A nanobody against an AbiTii domain-containing protein

The target was an AbiTii domain-containing protein from Eubacteriales.

Target sequence: MISSKSEYEDFVVKLLNSIISGEKLTPDLFPKYSEKDFLEVLSQCVTDGLVIGYSMSRVASGDPVGQRTGEPYVTIKGLSYIDSISQAKALDIAKAAESQSIIATLRANIATIASFTAILVSVLANLDRIVHNVQRVLSYLNTP

Starting nanobody, numbered sequentially along the chain: EVQLVESGGGLVQAGGSLRLSCVASGITLGNNWNAWYRQPPGNERDWVATIKGSTTKYADSVKGRFTVSRDNAKNTLYLQMNSLEPEDTATYYCWDAYNLIWGQGTLVTVSS

Predicted structure:
């Protein structure tokens, strides 16, 4: 069962690409979905003018049925649909990569600051120890 | 070429029986989704029975009277129709969902 816009779009893109590649379009290409789901999406693609080569109709129950009427092909509208989904996905990927780059930079800056802070604390602790040891040595030298 | 050819239709009296055959060529029916539909005169095509793998399903109007089966050795789909009623009068079509192809149909007329 198709449950989201994204899921539907992926279905349509795969369906159209199968036709472009010359792969035989069968429900087996979509094993996650029912044969009814397959026919519903195909019917919508024909209605929307994305695909030519099928005649889709509904029987008395409202269920979709179809008949191949010629060699199927994807229309210019169908190719545009693929391009629009591809562009939207590419933008989402680019946004995600940008976000990851920003987070990585922030983590690196925080790590750098933490390292610098730790070095400063260590230097101050060593300096304090050196000063203390010098004072102790001087104390021994002044006492007979 | 991929073809589905129905046969076995004809005139039968109410209460009688017929067996429809649908011979496939150019494809192997195997475990595919195949179905029988019927179109009564002047009406829309209506679902009758479905077979996919070993699973069969029937329209309520024919359940108990019709049996769909498949003989893979003969690459043939069958519809056994018993206790026929005048409302069963229709052109019967076999359909292959994988290839989206229909047979030409075979006319069944049930007289009262």
């Amino acid at each position: 069962m198709i449950s989201s816009k994204s899921e539907y779009e992926d279905f349509v893109v795969k369906l159209l690409n199968s036709i472009i590649s010359g792969e035989k379009l069968t429900p087996d290409l979509f094993p996650k979905y029912s044969e009814k789901d397959f026919l519903e999406v195909l019917s919508q693609c024909v209605t929307d003018g994305l695909v030519i080569g099928y005649s889709m109709s509904r029987v008395a129950s409202g269920d979709p049925v179809g008949q191949r009427t010629g060699e199927p092909y994807v229309t210019i509208k169908g190719l545009s649909y693929i391009d629009s989904i591809s562009q939207a996905k590419a933008l989402d990927i680019a946004k995600a990569a940008e976000s990851q780059s920003i987070i990585a930079t922030l983590r690196a800056n925080i790590a750098t600051i933490a390292s610098f802070t730790a070095i400063l604390v260590s230097v101050l602790a060593n300096l304090d120890r050196i000063v203390h040891n010098v004072q102790r040595v001087l104390s021994y030298l002044n006492t007979p | 070429e991929v073809q589905l050819v129905e046969s076995g239709g004809g005139l039968v009296q109410a209460g009688g029986s017929l067996r429809l055959s649908c011979v496939a060529s150019g494809i192997t029916l195997g475990n595919n989704w195949n179905a029988w539909y019927r179109q009564p005169p002047g009406n829309e095509r209506d679902w009758v029975a479905t077979i996919k793998g070993s699973t069969t399903k029937y329209a309520d109007s024919v359940k108990g009277r019709f049996t769909v089966s498949r003989d893979n050795a003969k690459n043939t789909l069958y519809l056994q129709m018993n206790s026929l009623e005048p409302e069963d009068t229709a052109t019967y079509y076999c359909w292959d969902a994988y290839n989206l192809i229909w047979g030409q149909g075979t006319l069944v007329t049930v007289s009262s």

All structures and binding outcomes here were predicted by computer, and none was measured.

The first design carried K52G in the nanobody's CDR2, and the modelled interface deteriorated. K52 had lain against the target's helical residue E35 and formed a salt bridge with it. Glycine has no side chain to do either, and the model could not place this variant with confidence. The starting design remained the reference, the best so far and the basis for the next swap.

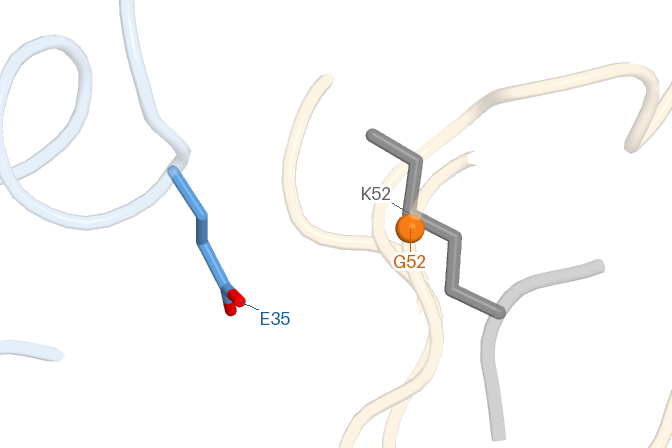
K52G beside target E35, with the old side chain in gray, the new one in orange and the target's residues in blue. These views use one predicted model apiece and draw its polar contacts as dashes; some don't hold up in repeat predictions, and the text doesn't count them.

With K52R, the modelled interface was about as good as before. Arginine preserved the packing and salt bridge with target E35 and formed another bridge to target D28. Elsewhere, binder W33 reached target P27 and binder E44 reached target A60. The added contacts brought no net benefit, and lysine was retained.

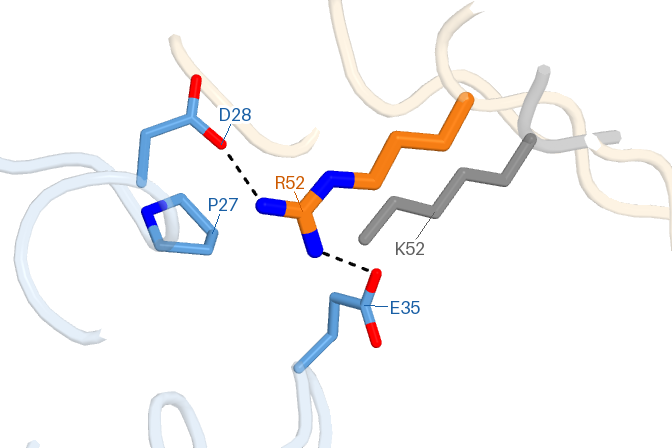
K52R with target P27, D28 and E35.

K52F was disfavored by the calculation. Phenylalanine offers bulk but cannot pair with the carboxylate of target E35, and no reliable binding arrangement emerged. Since lysine and arginine both served while glycine and phenylalanine did not, positive charge was probably what mattered here. The reference stayed unchanged.

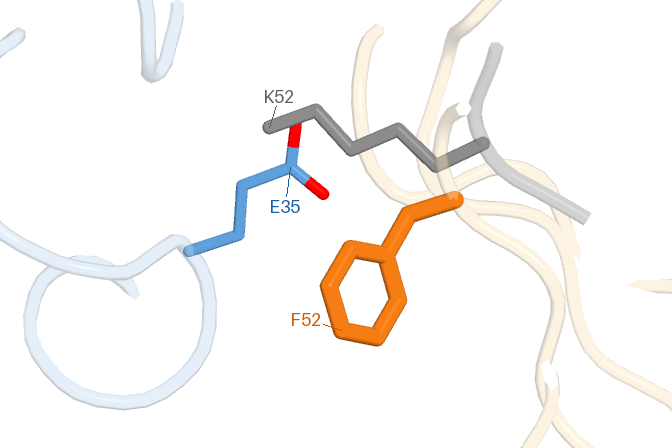
K52F near target E35.

The CDR1 swap N34V made the modelled interaction stronger. Neither asparagine nor valine touched the target consistently, so the contacts did not explain the gain. Valine is hydrophobic and well suited to strands, and it may have steadied the nanobody's own structure. This design became the reference.

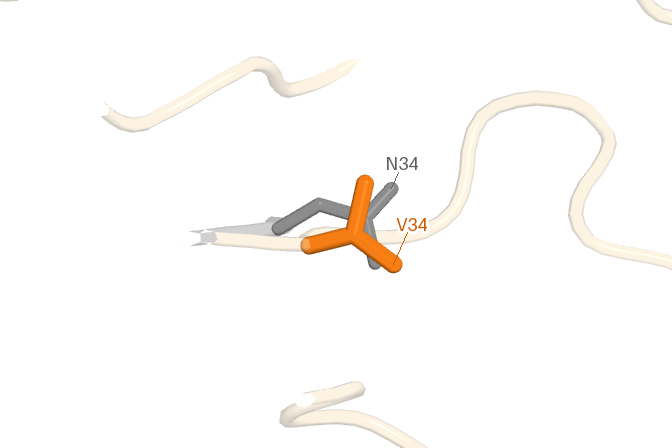
N34V, with no target residue close enough to be drawn.

When W95D was introduced in CDR3, the modelled interface deteriorated sharply. The tryptophan had rested on target L39, in a helix, and V65, in a strand, while hydrogen bonding to the backbone of target G66. The aspartate variant could not be positioned with any certainty. A short, charged side chain was presumably unable to replace a broad ring on this hydrophobic surface, and W95 was kept.

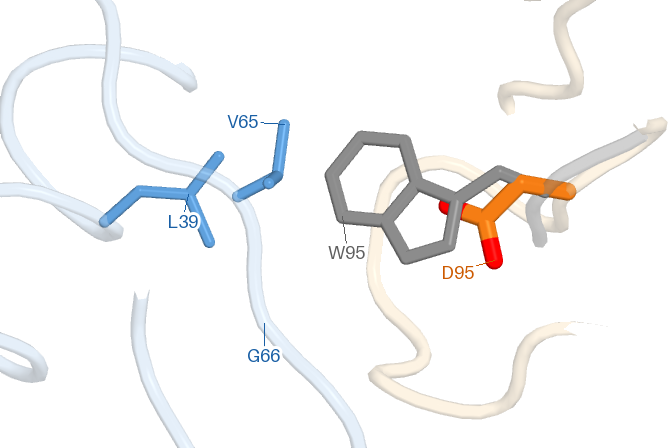
W95D laid onto the earlier design's pose, with target L39, V65 and G66.

A97Y, also in CDR3, left the modelled interaction essentially unchanged. Alanine had only grazed target P27, whereas tyrosine lay against P27, E35, F38 and L39 and hydrogen bonded to the E35 backbone. Meanwhile, binder W33 lost its contact with target L39. The large ring may have gained its place partly at a neighbor's expense. The swap was not carried forward.

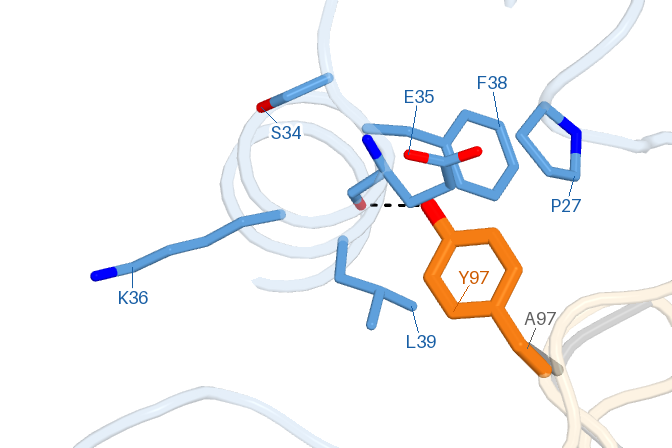
A97Y with target P27, S34, E35, K36, F38 and L39.

The calculation neither favored nor disfavored W33R in CDR1. Tryptophan had packed against target E35 and L39. Arginine stayed against E35 and added a salt bridge to it, but gave up L39. An electrostatic gain may have offset a hydrophobic loss, and the reference stood.

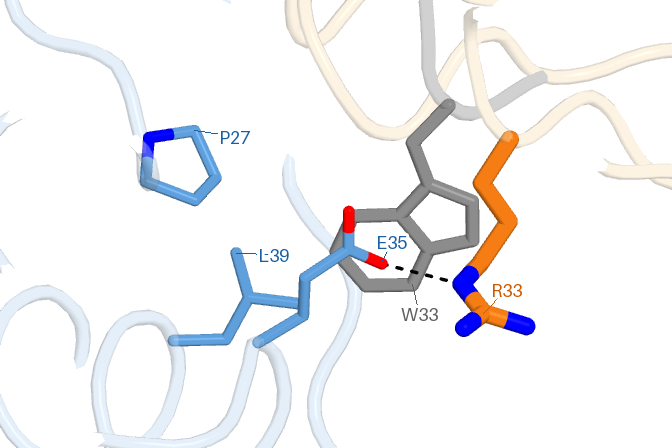
W33R with target P27, E35 and L39.

The modelled interface improved with L100F in CDR3. Leucine had touched the target's strand residues Y54, G66 and Q67, while its main chain hydrogen bonded to that of target R68. Phenylalanine kept all of this, packed against R68 as well, and extended to the target's helical F38, L39 and L42. Binder W95 also settled against target G66. The larger ring appeared to fill hydrophobic space between helix and strands that leucine had left open. The new reference carried N34V/L100F.

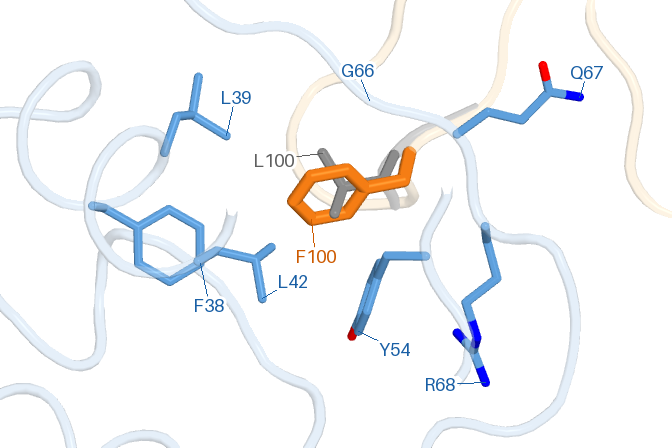
L100F among target F38, L39, L42, Y54, G66, Q67 and R68.

Y98K, in the same loop, made the modelled interaction much weaker. Tyrosine had covered target T26, P27 and D28 and hydrogen bonded to D28. Lysine formed a salt bridge with D28, but of that packing it retained only P27. Binder W95 also lost its packing on target G66, as did binder F100 on target R68. The ring probably helped seat the whole loop, a role that a flexible, charged chain could not fill. Y98 was retained.

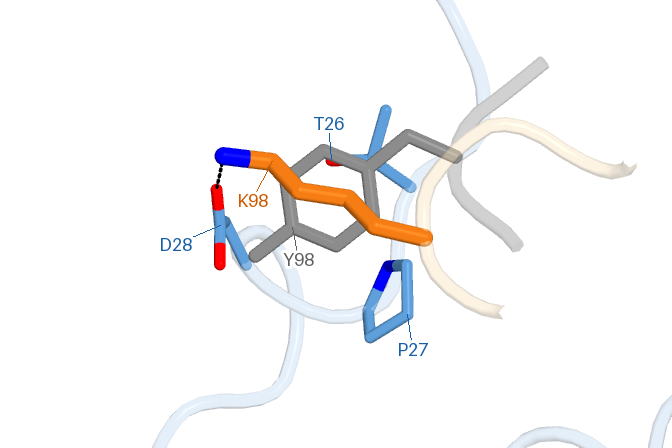
Y98K with target T26, P27 and D28.

W33N produced no clear change in the modelled interface. In the current reference, tryptophan lay against target P27, E35 and L39, and asparagine replaced this with a hydrogen bond to E35. The salt bridge from binder K52 to target E35 disappeared, along with the hydrogen bond from binder W102 to the backbone of target G66. The contacts did not reveal why these losses cost so little, although the result suggested that the large ring was dispensable. The reference was left as it was.

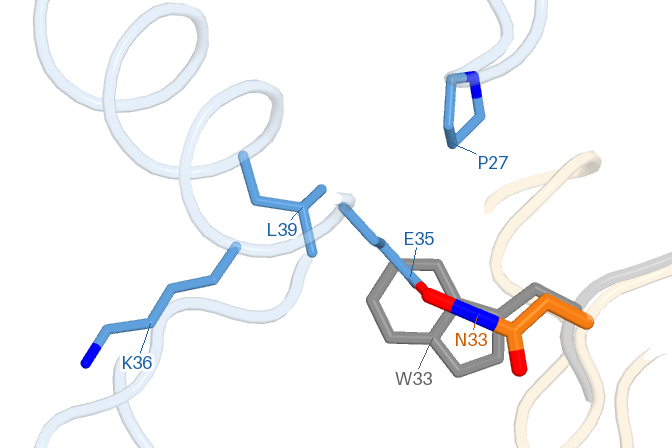
W33N with target P27, E35, K36 and L39.

W33L was favored by the calculation. Leucine packed only against target E35, giving up the tryptophan's contacts with P27 and L39, so the contacts alone did not account for the improvement. As arginine and asparagine had merely matched tryptophan, a moderately sized nonpolar side chain may simply have fitted this spot more comfortably. The reference became W33L/N34V/L100F.

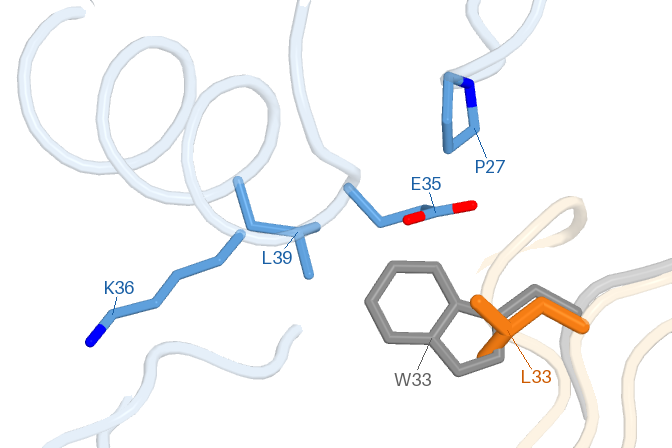
W33L with target P27, E35, K36 and L39.

The modelled interaction weakened greatly with N99R in CDR3. Asparagine had hydrogen bonded to K24, in a loop of the target. Arginine lay against that lysine without the bond and brought its own positive charge close by. Repulsion in place of a favorable polar contact was the likely cause, and N99 stayed.

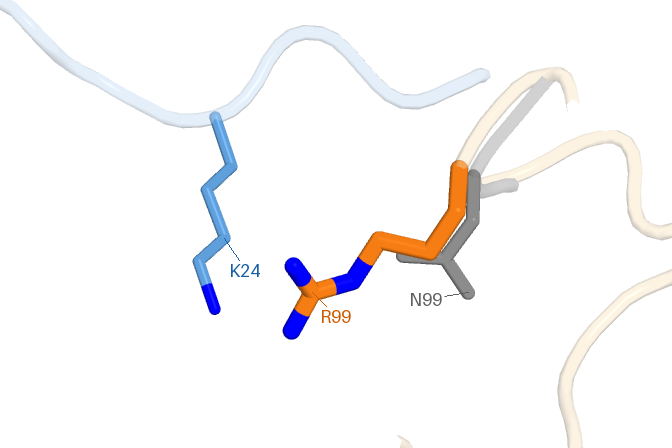
N99R next to target K24.

W95F was strongly disfavored by the calculation. Although aromatic, phenylalanine lost the packing on target L39 and V65 and only brushed target G66. It also lacks the ring NH with which tryptophan can bond to a backbone carbonyl. Together with the aspartate result, this suggested that the site needed the reach of tryptophan, its hydrogen bond, or both. The swap was discarded.

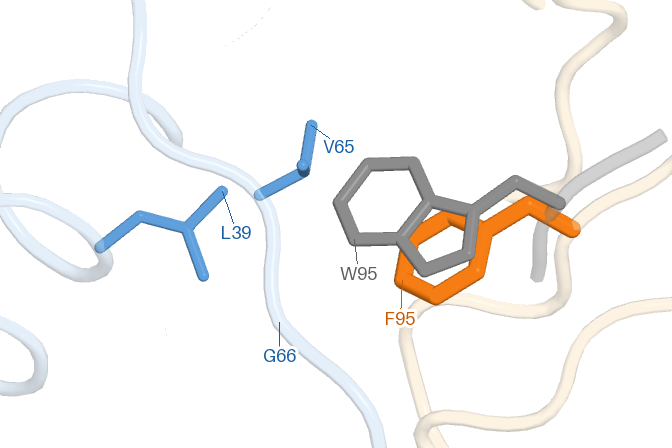
W95F with target L39, V65 and G66.

With A97L, the modelled interaction grew stronger. Where alanine had scarcely reached target P27, leucine nestled against P27, E35, F38 and L39, a largely nonpolar helical patch. Tyrosine had reached the same residues without benefit, so leucine's compact, aliphatic shape may have been the better fit. The comparison was imperfect, however, because tyrosine had been tried while the binder still had W33 and L100. The reference now carried W33L/N34V/A97L/L100F.

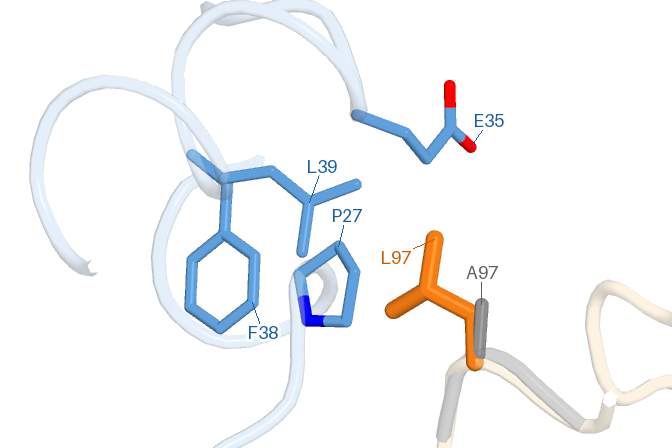
A97L with target P27, E35, F38 and L39.

L97H caused a large deterioration of the modelled interface. Histidine made only glancing contact with target P27 and L39 and lost E35 and F38, and renewed packing of binder W95 on target G66 did not compensate. Tyrosine had been tolerated here, so a ring as such was unlikely to be the problem. More plausibly, the polar imidazole was poorly suited to burial in this patch. Leucine was kept.

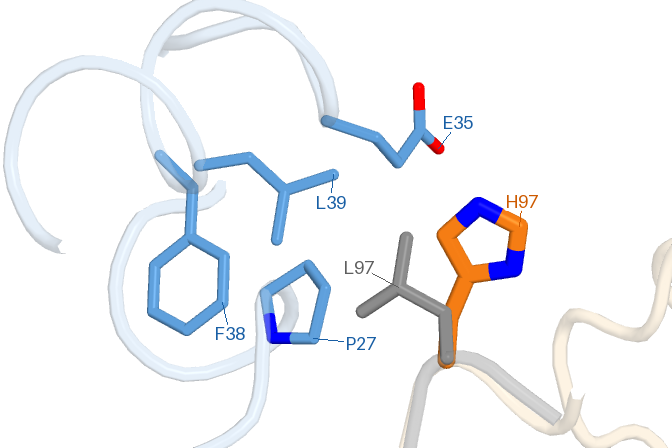
L97H with target P27, E35, F38 and L39.

The best design overall was W33L/N34V/A97L/L100F. The calculation favored it by a wide margin over the starting nanobody, and its interface was predicted with confidence.

Final sequence: EVQLVESGGGLVQAGGSLRLSCVASGITLGNNLVAWYRQPPGNERDWVATIKGSTTKYADSVKGRFTVSRDNAKNTLYLQMNSLEPEDTATYYCWDLYNFIWGQGTLVTVSS

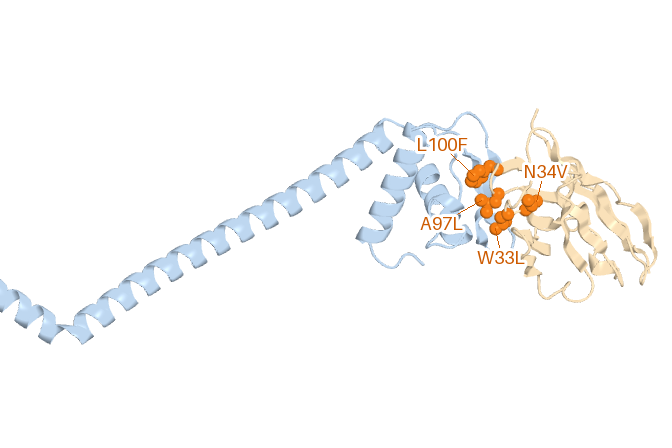
The whole final complex, with the target in pale blue, the binder in pale orange and the side chains that differ from the start as orange spheres.

For this target, the predictions favored a CDR3 that laid well-fitted hydrophobic side chains across the helices and adjoining strands. They called for tryptophan at binder position 95, covering target L39 and V65 and bonding to the G66 backbone, and leucine at 97, against target P27, E35, F38 and L39. At 100 they preferred phenylalanine, bridging from target F38, L39 and L42 to Y54 and the G66 to R68 strand. Tyrosine suited position 98, over target T26 to D28, and neutral, hydrogen-bonding asparagine suited 99, beside target K24.

Outside CDR3, the predictions favored a positive charge at binder position 52 and leucine at 33, both facing target E35, and valine at 34, which made no steady contact. The binder's framework residues Y37, E44, R45, D46 and W102 completed the modelled interface along target V59, A60, V65 and Q67, although none was varied. The changes to avoid, by these calculations, were removing the charge at 52, shrinking the tryptophan at 95, putting histidine at 97, trading the ring at 98 for lysine, and bringing a positive charge up to target K24. Added salt bridges gave no predicted gain in any design, whereas closer nonpolar packing at 97 and 100 did.